Designing an antibody Fv against a bacterial TUDOR domain protein

Our target is the hypervirulence associated protein TUDOR domain-containing protein from Alphaproteobacteria.

Here is the target sequence: MTTPYETGTRVEWDWGRGTAQGFITETFTQPVARTLKGAHVKRNASDDNPAYLIRHDSGSDVLKSHSELREA

Here is the starting Fv, its heavy (H:) and light (L:) chains each numbered sequentially: VH: EVTLKESGPALVKPTQTLTLTCTFSGFSLSTSVMSAGWIRQPPGKALEWLANIYFTDYKAYNPSLKNRLTISKDTSKNQVVLTMTNMDPVDTATYYCARIHNNILDVWGQGTMVTVSS VL: DIQMTQSPSSLSASVGDRVTITCLASEDIWTGLAWYQQKPGKAPKLLIYAASKLQSGVPSRFSGSGSGTDYTLTISSLQPEDFATYYCQQFLDEAWTFGGGTKVEIK

Co-folded model of the target and the binder:
């Protein structure tokens, strides 16, 4: 059973050899795609593995699955 | 309850620019968190997606119409605006706006009929 | 663009019949598919999202199924109020596309 993060939750994910952080801005429980920084990004979101649009600390947006994230 | 209402001209001449406005009303509405799309339907024909604007101001357009479409929002007026240039009789259709939530169109306006005729 | 091919384009059925409408995507859409109902002179209404999830307030006689490229809307026992045109729509890709519609007429 997966409980989605709420909007505004601070999360972190692996990035290169380190980590990145940001805030949840939108939650998806069904498939979603966006063009972000010129890259077409898709996530197969579901109730068991939601996806999120996240505002990175740098100001850019990223799209990540629940399984790629942890609460920071 | 969120409701949407389309407004704009009923008649447009060929080559003119169409401007349509979608006004959001509702008890818990904030346009800073509202996302919307525009869809049209020629008489007796299928639905055709035109454009989306998300609350982050991210935009997506139907690739076949991208050069003719501009979508924007005016948060002070609870409005989303679609502009379509160089109108032609084949663009005669009912134009709908609809709310995007969880990547789907869950609330639709009543639609507004736009006729393009000389 | 992901093309959606919907069949049949129209059908006639009796009250109580089981009705099945199909939608084929030109590529895998990961269950990123919605079904809409549109009655004459009215705006579309969302019925099903994520291929199989029933929207709040939609009668349980409506169901959706499918995966990959093949999707189906089923009405288990057709009612008089189900006279309408039904559309599928993919939302996996950011360039959204609708099927051509299926007109359901009650005999």
């Amino acid at each position: 059973m997966t409980t989605p993060y709420e909007t505004g939750t601070r999360v972190e994910w692996d990035w290169g050899r380190g980590t990145a952080q940001g805030f949840i801005t939108e939650t998806f429980t069904q498939p979603v795609a966006r063009t972000l920084k010129g890259a077409h990004v898709k996530r197969n979101a579901s109730d068991d593995n939601p996806a999120y649009l996240i505002r990175h600390d740098s100001g850019s947006d990223v799209l990540k699955s629940h399984s790629e994230l942890r609460e920071a | 309850e969120v409701t949407l209402k389309e407004s704009g001209p009923a008649l447009v001449k060929p080559t003119q620019t169409l401007t349509l406005t979608c006004t959001f009303s509702g008890f818990s509405l904030s346009t800073s968190v509202m996302s919307a799309g525009w869809i049209r339907q020629p008489p007796g024909k299928a639905l055709e997606w035109l454009a989306n604007i998300y609350f982050t101001d991210y935009k997506a357009y139907n690739p076949s119409l991208k050069n003719r479409l501009t979508i924007s929002k005016d948060t002070s007026k609870n409005q989303v605006v679609l502009t379509m240039t160089n109108m032609d009789p084949v663009d005669t259709a009912t134009y709908y706006c609809a709310r995007i939530h969880n990547n789907i169109l869950d609330v639709w306006g009543q639609g507004t009929m736009v006729t393009v005729s000389s | 663009d992901i093309q959606m091919t919907q069949s049949p384009s129209s059908l006639s059925a009796s009250v109580g019949d089981r009705v099945t409408i199909t939608c084929l995507a030109s590529e895998d859409i990961w269950t990123g598919l919605a079904w809409y109902q549109q009655k004459p002179g009215k705006a579309p209404k969302l019925l099903i999202y994520a291929a199989s999830k029933l929207q709040s307030g939609v009668p349980s006689r409506f169901s959706g199924s499918g995966s990959g490229t093949d999707y189906t809307l089923t009405i288990s026992s057709l009612q008089p109020e189900d006279f309408a045109t039904y559309y599928c729509q993919q939302f996996l890709d950011e360039a959204w596309t609708f099927g051509g519609g299926t007109k359901v007429e009650i005999k």

Every structure and change in binding here is computed, and none has been confirmed by measurement.

The L:Ile29→Phe + L:Asp93→Tyr variant is predicted to lose affinity. In the starting design, our incumbent, L:Ile29 has no steady target contact, while L:Asp93 hydrogen-bonds to the target's His40 (target residues carry no prefix). The variant cannot be placed reliably on the target, so we cannot read its contacts or say which mutation is responsible.

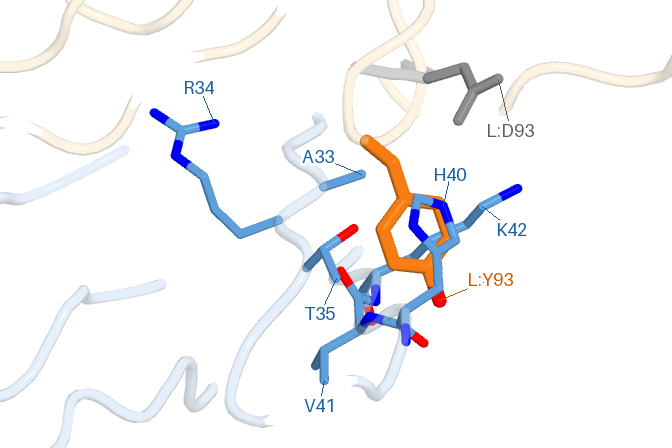
L:Asp93→Tyr is laid onto the incumbent's pose, with the old side chain gray, the new one orange, and target residues, including His40 and Lys42, blue. In every panel, a dashed line is a polar contact in that particular model; the text counts only contacts that most of the models share.

Taken on its own, L:Leu92→Ile appears to disfavor binding in the model. This CDR-L3 leucine only grazes Pro31, Val32 and Ala33, yet its isomer yields no dependable pose. Branching nearer the backbone may disturb the loop, but such faint contacts do not explain the loss.

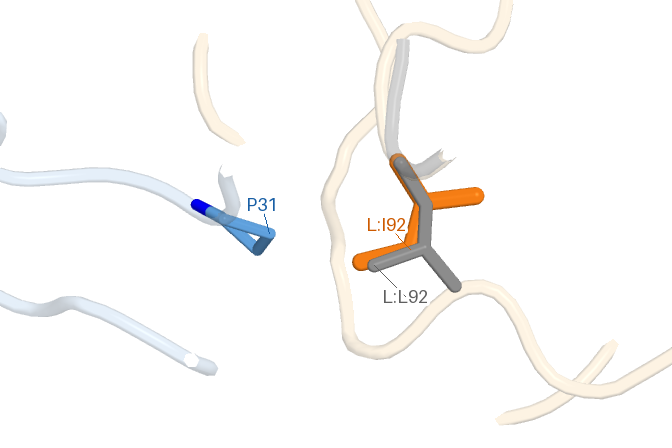
L:Leu92→Ile is shown beside target Pro31.

Here is the call for H:Phe55→Pro + H:Asn102→Asp: predicted binding is down. H:Phe55, in CDR-H2, rests against Thr25 and Glu26. H:Asn102, in CDR-H3, hydrogen-bonds to the side chain and backbone of Thr29, lies against Gln30, and bonds to it through its own backbone. The variant's pose is uncertain, and either the missing ring or the new charge could be costly.

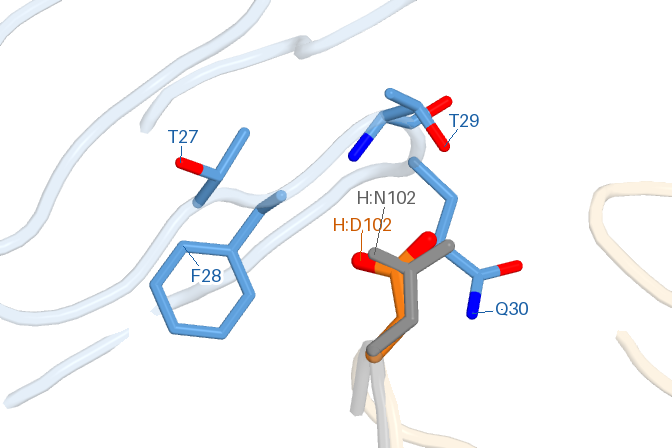
H:Asn102→Asp is overlaid on the incumbent's pose, with target Thr27 through Gln30.

My guess from the modelling is that H:Tyr54→Phe + H:Phe55→Tyr weakens binding. In effect, a hydroxyl moves from the ring against Arg34 to the ring against Thr25 and Glu26. That sounds conservative, but no trustworthy pose emerges, and the cause stays open.

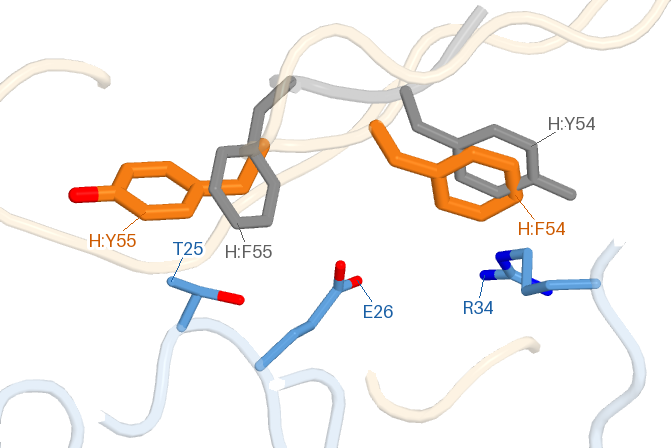
H:Tyr54→Phe + H:Phe55→Tyr is shown with target Thr25, Glu26 and Arg34.

The H:Thr56→Ser + H:Ala60→Asp variant is expected to keep about the same affinity. Neither CDR-H2 position starts with a steady target contact; afterward, the serine brushes Leu53 and the aspartate remains unengaged. Elsewhere, L:Glu94 settles against Ala33 and Thr35 while H:Phe55 leaves Glu26, changes that may cancel. We keep the incumbent.

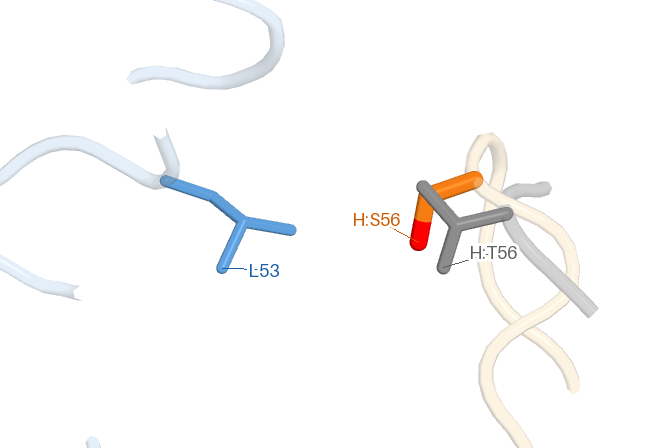
H:Thr56→Ser is shown near target Leu53.

Taken on its own, H:Asn102→Asp is predicted to disfavor binding, again with no reliable pose. So this mutation hurts even without the proline that accompanied it earlier. Aspartate keeps asparagine's shape but adds a charge and cannot donate a side-chain hydrogen bond. I infer that the bonding to Thr29 depends on that donor.

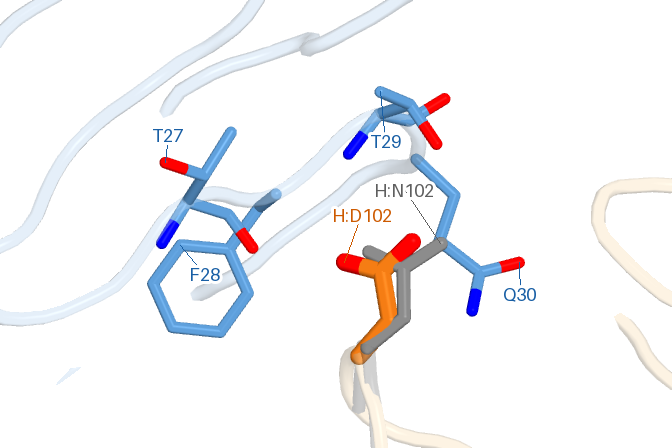
H:Asn102→Asp is placed on the incumbent's pose beside target Phe28, Thr29 and Gln30.

Here is the call for H:Tyr58→Glu + L:Asp93→Glu: computed binding is up by a wide margin, and this becomes the incumbent. L:Glu93 keeps the hydrogen bond to His40 and, one methylene longer, also lies against Lys42 and forms a salt bridge with it. H:Tyr58 lay against Arg34 and Thr35 and bonded to the Thr35 backbone, whereas the glutamate only skims Thr35, Leu36 and Lys37. Meanwhile, H:Asn103 gains a hydrogen bond to Arg34, L:Leu92 closes onto Pro31, and L:Glu94 loses its bonds to Thr35. The salt bridge is an attractive explanation, but the mutations arrive together, so neither gets sole credit.

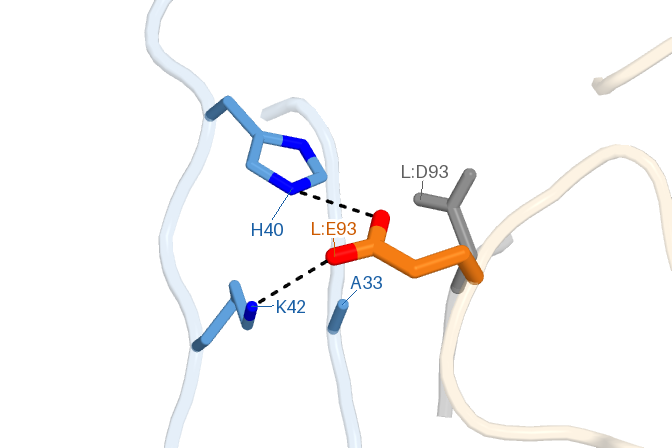
L:Asp93→Glu is shown with target Ala33, His40 and Lys42.

My guess, going by the prediction, is that H:Ala60→Pro strengthens binding, and we carry it forward. Neither alanine nor proline holds a target contact here, but nearby H:Glu58 now nestles against Arg34 and Thr35. Proline restricts the backbone, so it may help indirectly by steadying CDR-H2.

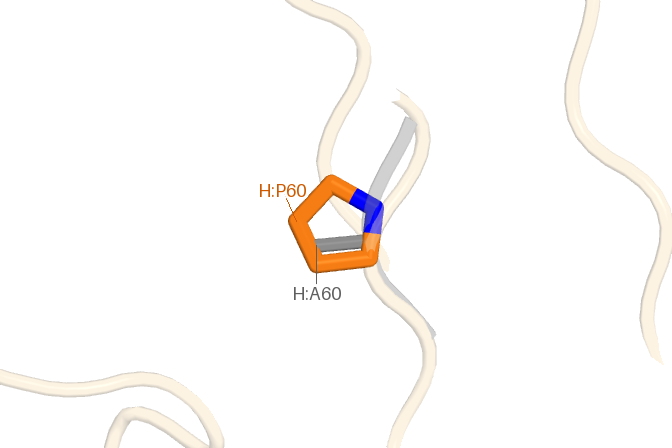
H:Ala60→Pro is shown with no target residue close enough to draw.

The H:Val33→Arg + H:Phe55→Tyr variant loses affinity in the model. In CDR-H1, valine's contact with Glu26 gives way to an arginine that lies along Thr25 and bonds to its backbone. The tyrosine keeps phenylalanine's contact with Thr25, adds a hydrogen bond there, and reaches Glu26 and Leu53. These richer contacts do not explain the loss, though burying polar groups may cost more than it returns.

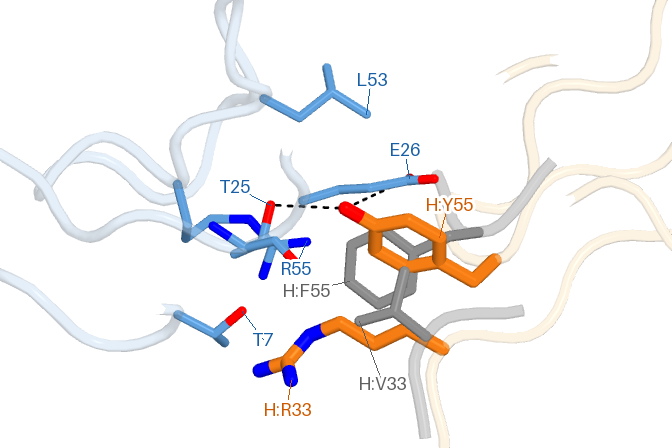
H:Val33→Arg + H:Phe55→Tyr is shown with target residues including Thr25, Glu26 and Leu53.

Taken as a pair, H:Thr56→Ala + L:Glu93→Asp is predicted to disfavor binding. In the incumbent, H:Thr56 now sits against Leu53 and Asp61, while alanine scarcely reaches Asp61. The shorter aspartate lets go of both His40 and Lys42, although L:Glu94 regains a bond to Thr35. Lost reach at either position could be responsible.

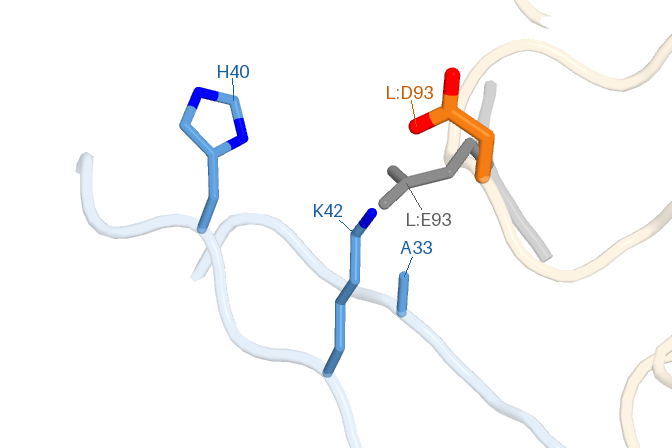
L:Glu93→Asp is shown with target Ala33, His40 and Lys42.

Here is the call for L:Glu93→Tyr: modelled binding is down. Tyrosine still lies against Lys42 and hydrogen-bonds to it, but the salt bridge and the bond to His40 are gone. Alongside the aspartate results, this single mutation suggests that the site prefers negative charge and sufficient length together.

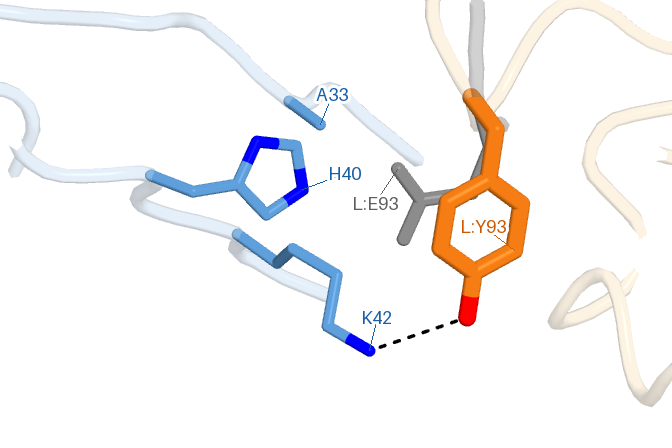
L:Glu93→Tyr is shown beside target Ala33, His40 and Lys42.

My guess from the computation is that L:Tyr49→Arg + L:Phe91→Trp weakens binding greatly. At framework position 49, a glancing contact with Gln30 becomes close packing and a hydrogen bond. In CDR-L3, tryptophan keeps phenylalanine's contact with Gln30 and extends to Pro31, bonding to its backbone. L:Glu94 also gains a bond to Thr35. However, the L:Ala50 backbone loses its bond to Gln30, and L:Glu93 no longer packs against Lys42. Crowding around Gln30 may be displacing useful contacts.

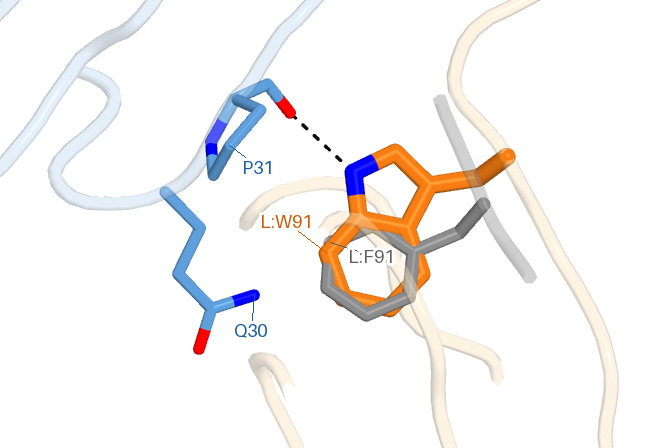
L:Phe91→Trp is shown with target Gln30 and Pro31.

The H:Tyr54→Pro + H:Asn103→Arg variant is predicted to lose a great deal of affinity. Proline gives up tyrosine's contact with Arg34. In CDR-H3, arginine retains asparagine's contacts with Phe28, Val32 and the Pro31 backbone and adds Gln30, but replaces the hydrogen bond to Arg34 with a nearby positive charge. H:Glu58 also loses its hold on Arg34 and the Thr35 backbone, and L:Ala50 its bond to Gln30. Repulsion and lost packing around Arg34 plausibly both contribute.

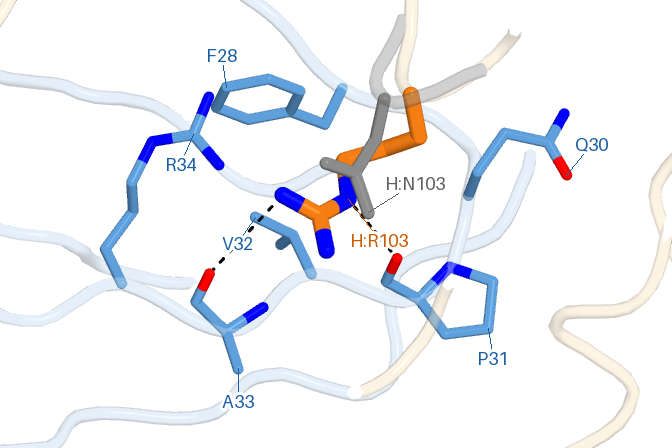
H:Asn103→Arg is shown with target residues including Phe28, Pro31, Val32 and Arg34.

Taken on its own, H:Phe55→Val appears roughly binding-neutral in the model, so the incumbent stays. The ring's contact with Thr25 is replaced by a faint touch on Glu26. In this background, at least, the aromatic ring seems dispensable.

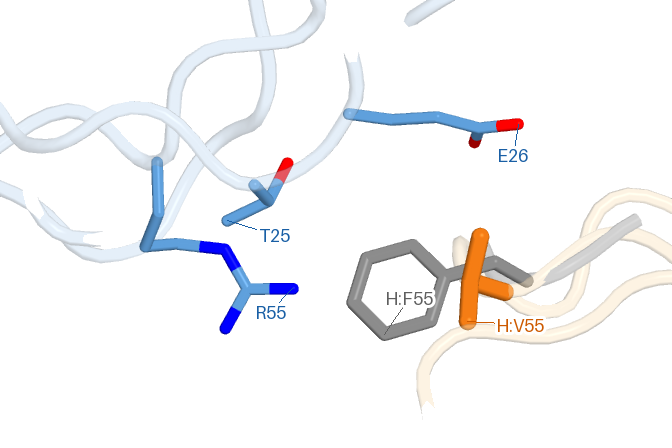
H:Phe55→Val is shown with target Thr25, Glu26 and Arg55.

Here is the call for H:Asn103→Ile + L:Phe91→Gln: predicted binding is sharply down. Isoleucine fits against Phe28, Gln30 and Val32 but cannot make asparagine's hydrogen bonds to Arg34 and the Pro31 backbone. Glutamine only grazes Gln30, where phenylalanine sat firmly. Packing is also lost between H:Glu58 and Arg34, H:Asn102 and Gln30, and L:Trp30 and Arg43. I suspect the missing hydrogen bonds, though the pair does not isolate them.

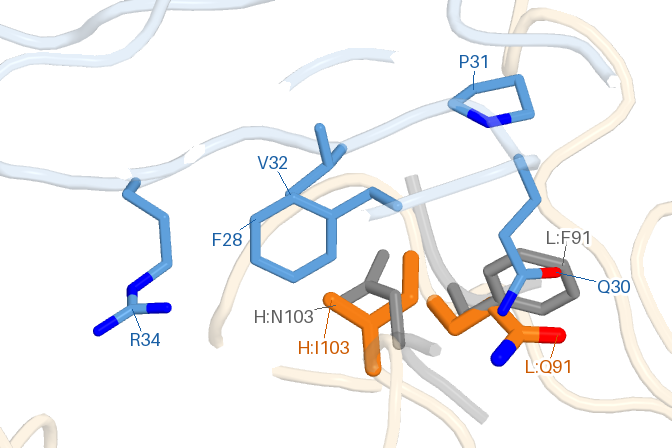
H:Asn103→Ile + L:Phe91→Gln is shown with target Phe28, Gln30, Pro31, Val32 and Arg34.

My guess, following the model, is that H:Ser35→Asn + L:Phe91→Ser strengthens binding, and it becomes the incumbent. In CDR-H1, where serine made no steady contact, asparagine reaches Glu26 with a hydrogen bond. On the light chain, the ring against Gln30 gives way to a serine that lightly touches Gln30 and Pro31, and H:Asn102 stops packing against Gln30. The gain could come from the new bond, from extra room around Gln30, or from both.

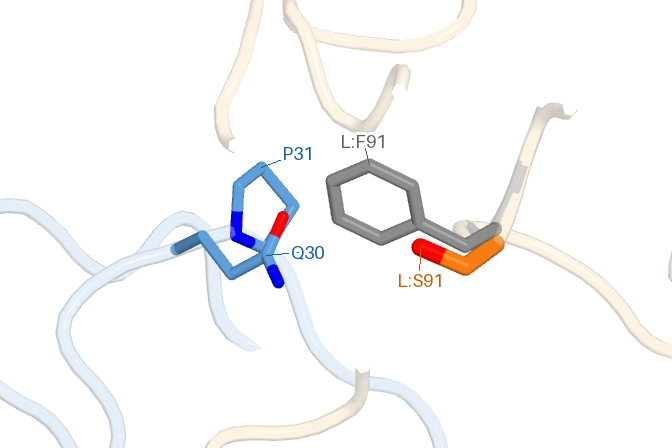
L:Phe91→Ser is shown with target Gln30 and Pro31.

That incumbent is our best design overall, with a confidently modelled interface and far better predicted binding than the start. It carries H:Ser35→Asn + H:Tyr58→Glu + H:Ala60→Pro + L:Phe91→Ser + L:Asp93→Glu.

Here is its sequence: VH: EVTLKESGPALVKPTQTLTLTCTFSGFSLSTSVMNAGWIRQPPGKALEWLANIYFTDEKPYNPSLKNRLTISKDTSKNQVVLTMTNMDPVDTATYYCARIHNNILDVWGQGTMVTVSS VL: DIQMTQSPSSLSASVGDRVTITCLASEDIWTGLAWYQQKPGKAPKLLIYAASKLQSGVPSRFSGSGSGTDYTLTISSLQPEDFATYYCQQSLEEAWTFGGGTKVEIK

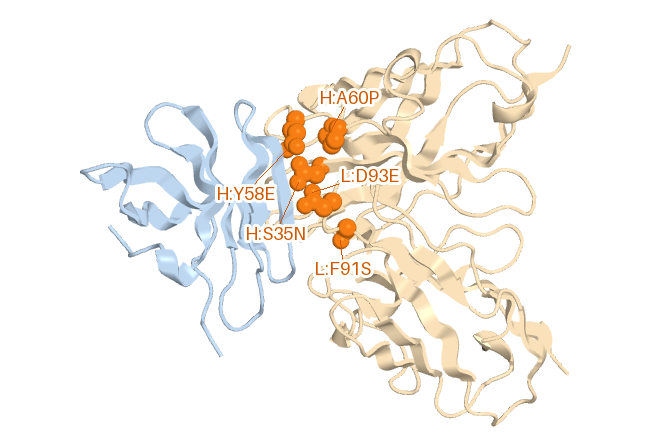
The whole final complex shows the target in pale blue and the binder in pale orange, with mutated side chains as orange spheres.

So what does this target want? The predictions favor neutral amides in CDR-H3: H:Asn102 bonding to Thr29 and Gln30, and H:Asn103 lying against Phe28 and Val32 while bonding to Pro31 and Arg34. They favor a long acidic side chain, L:Glu93, for His40 and Lys42. Around Arg34, the best design has aromatic H:Tyr54 and acidic H:Glu58, with H:Pro60 probably helping from behind. It also pairs H:Asn35, reaching Glu26, with small L:Ser91. L:Trp30 against Pro31, Lys42 and Asn44, and the L:Lys53 salt bridge to Asp47, extend the interface, though neither is tested by mutation.

The predictions argue against aspartate at H:102, isoleucine at L:92 and tyrosine at L:93. Less certainly, since the evidence comes from pairs, they discourage positive charge near Arg34, a purely hydrophobic residue at H:103, and added bulk around Gln30. Above all, they favor matching charge, reach and hydrogen bonding over simply adding contacts.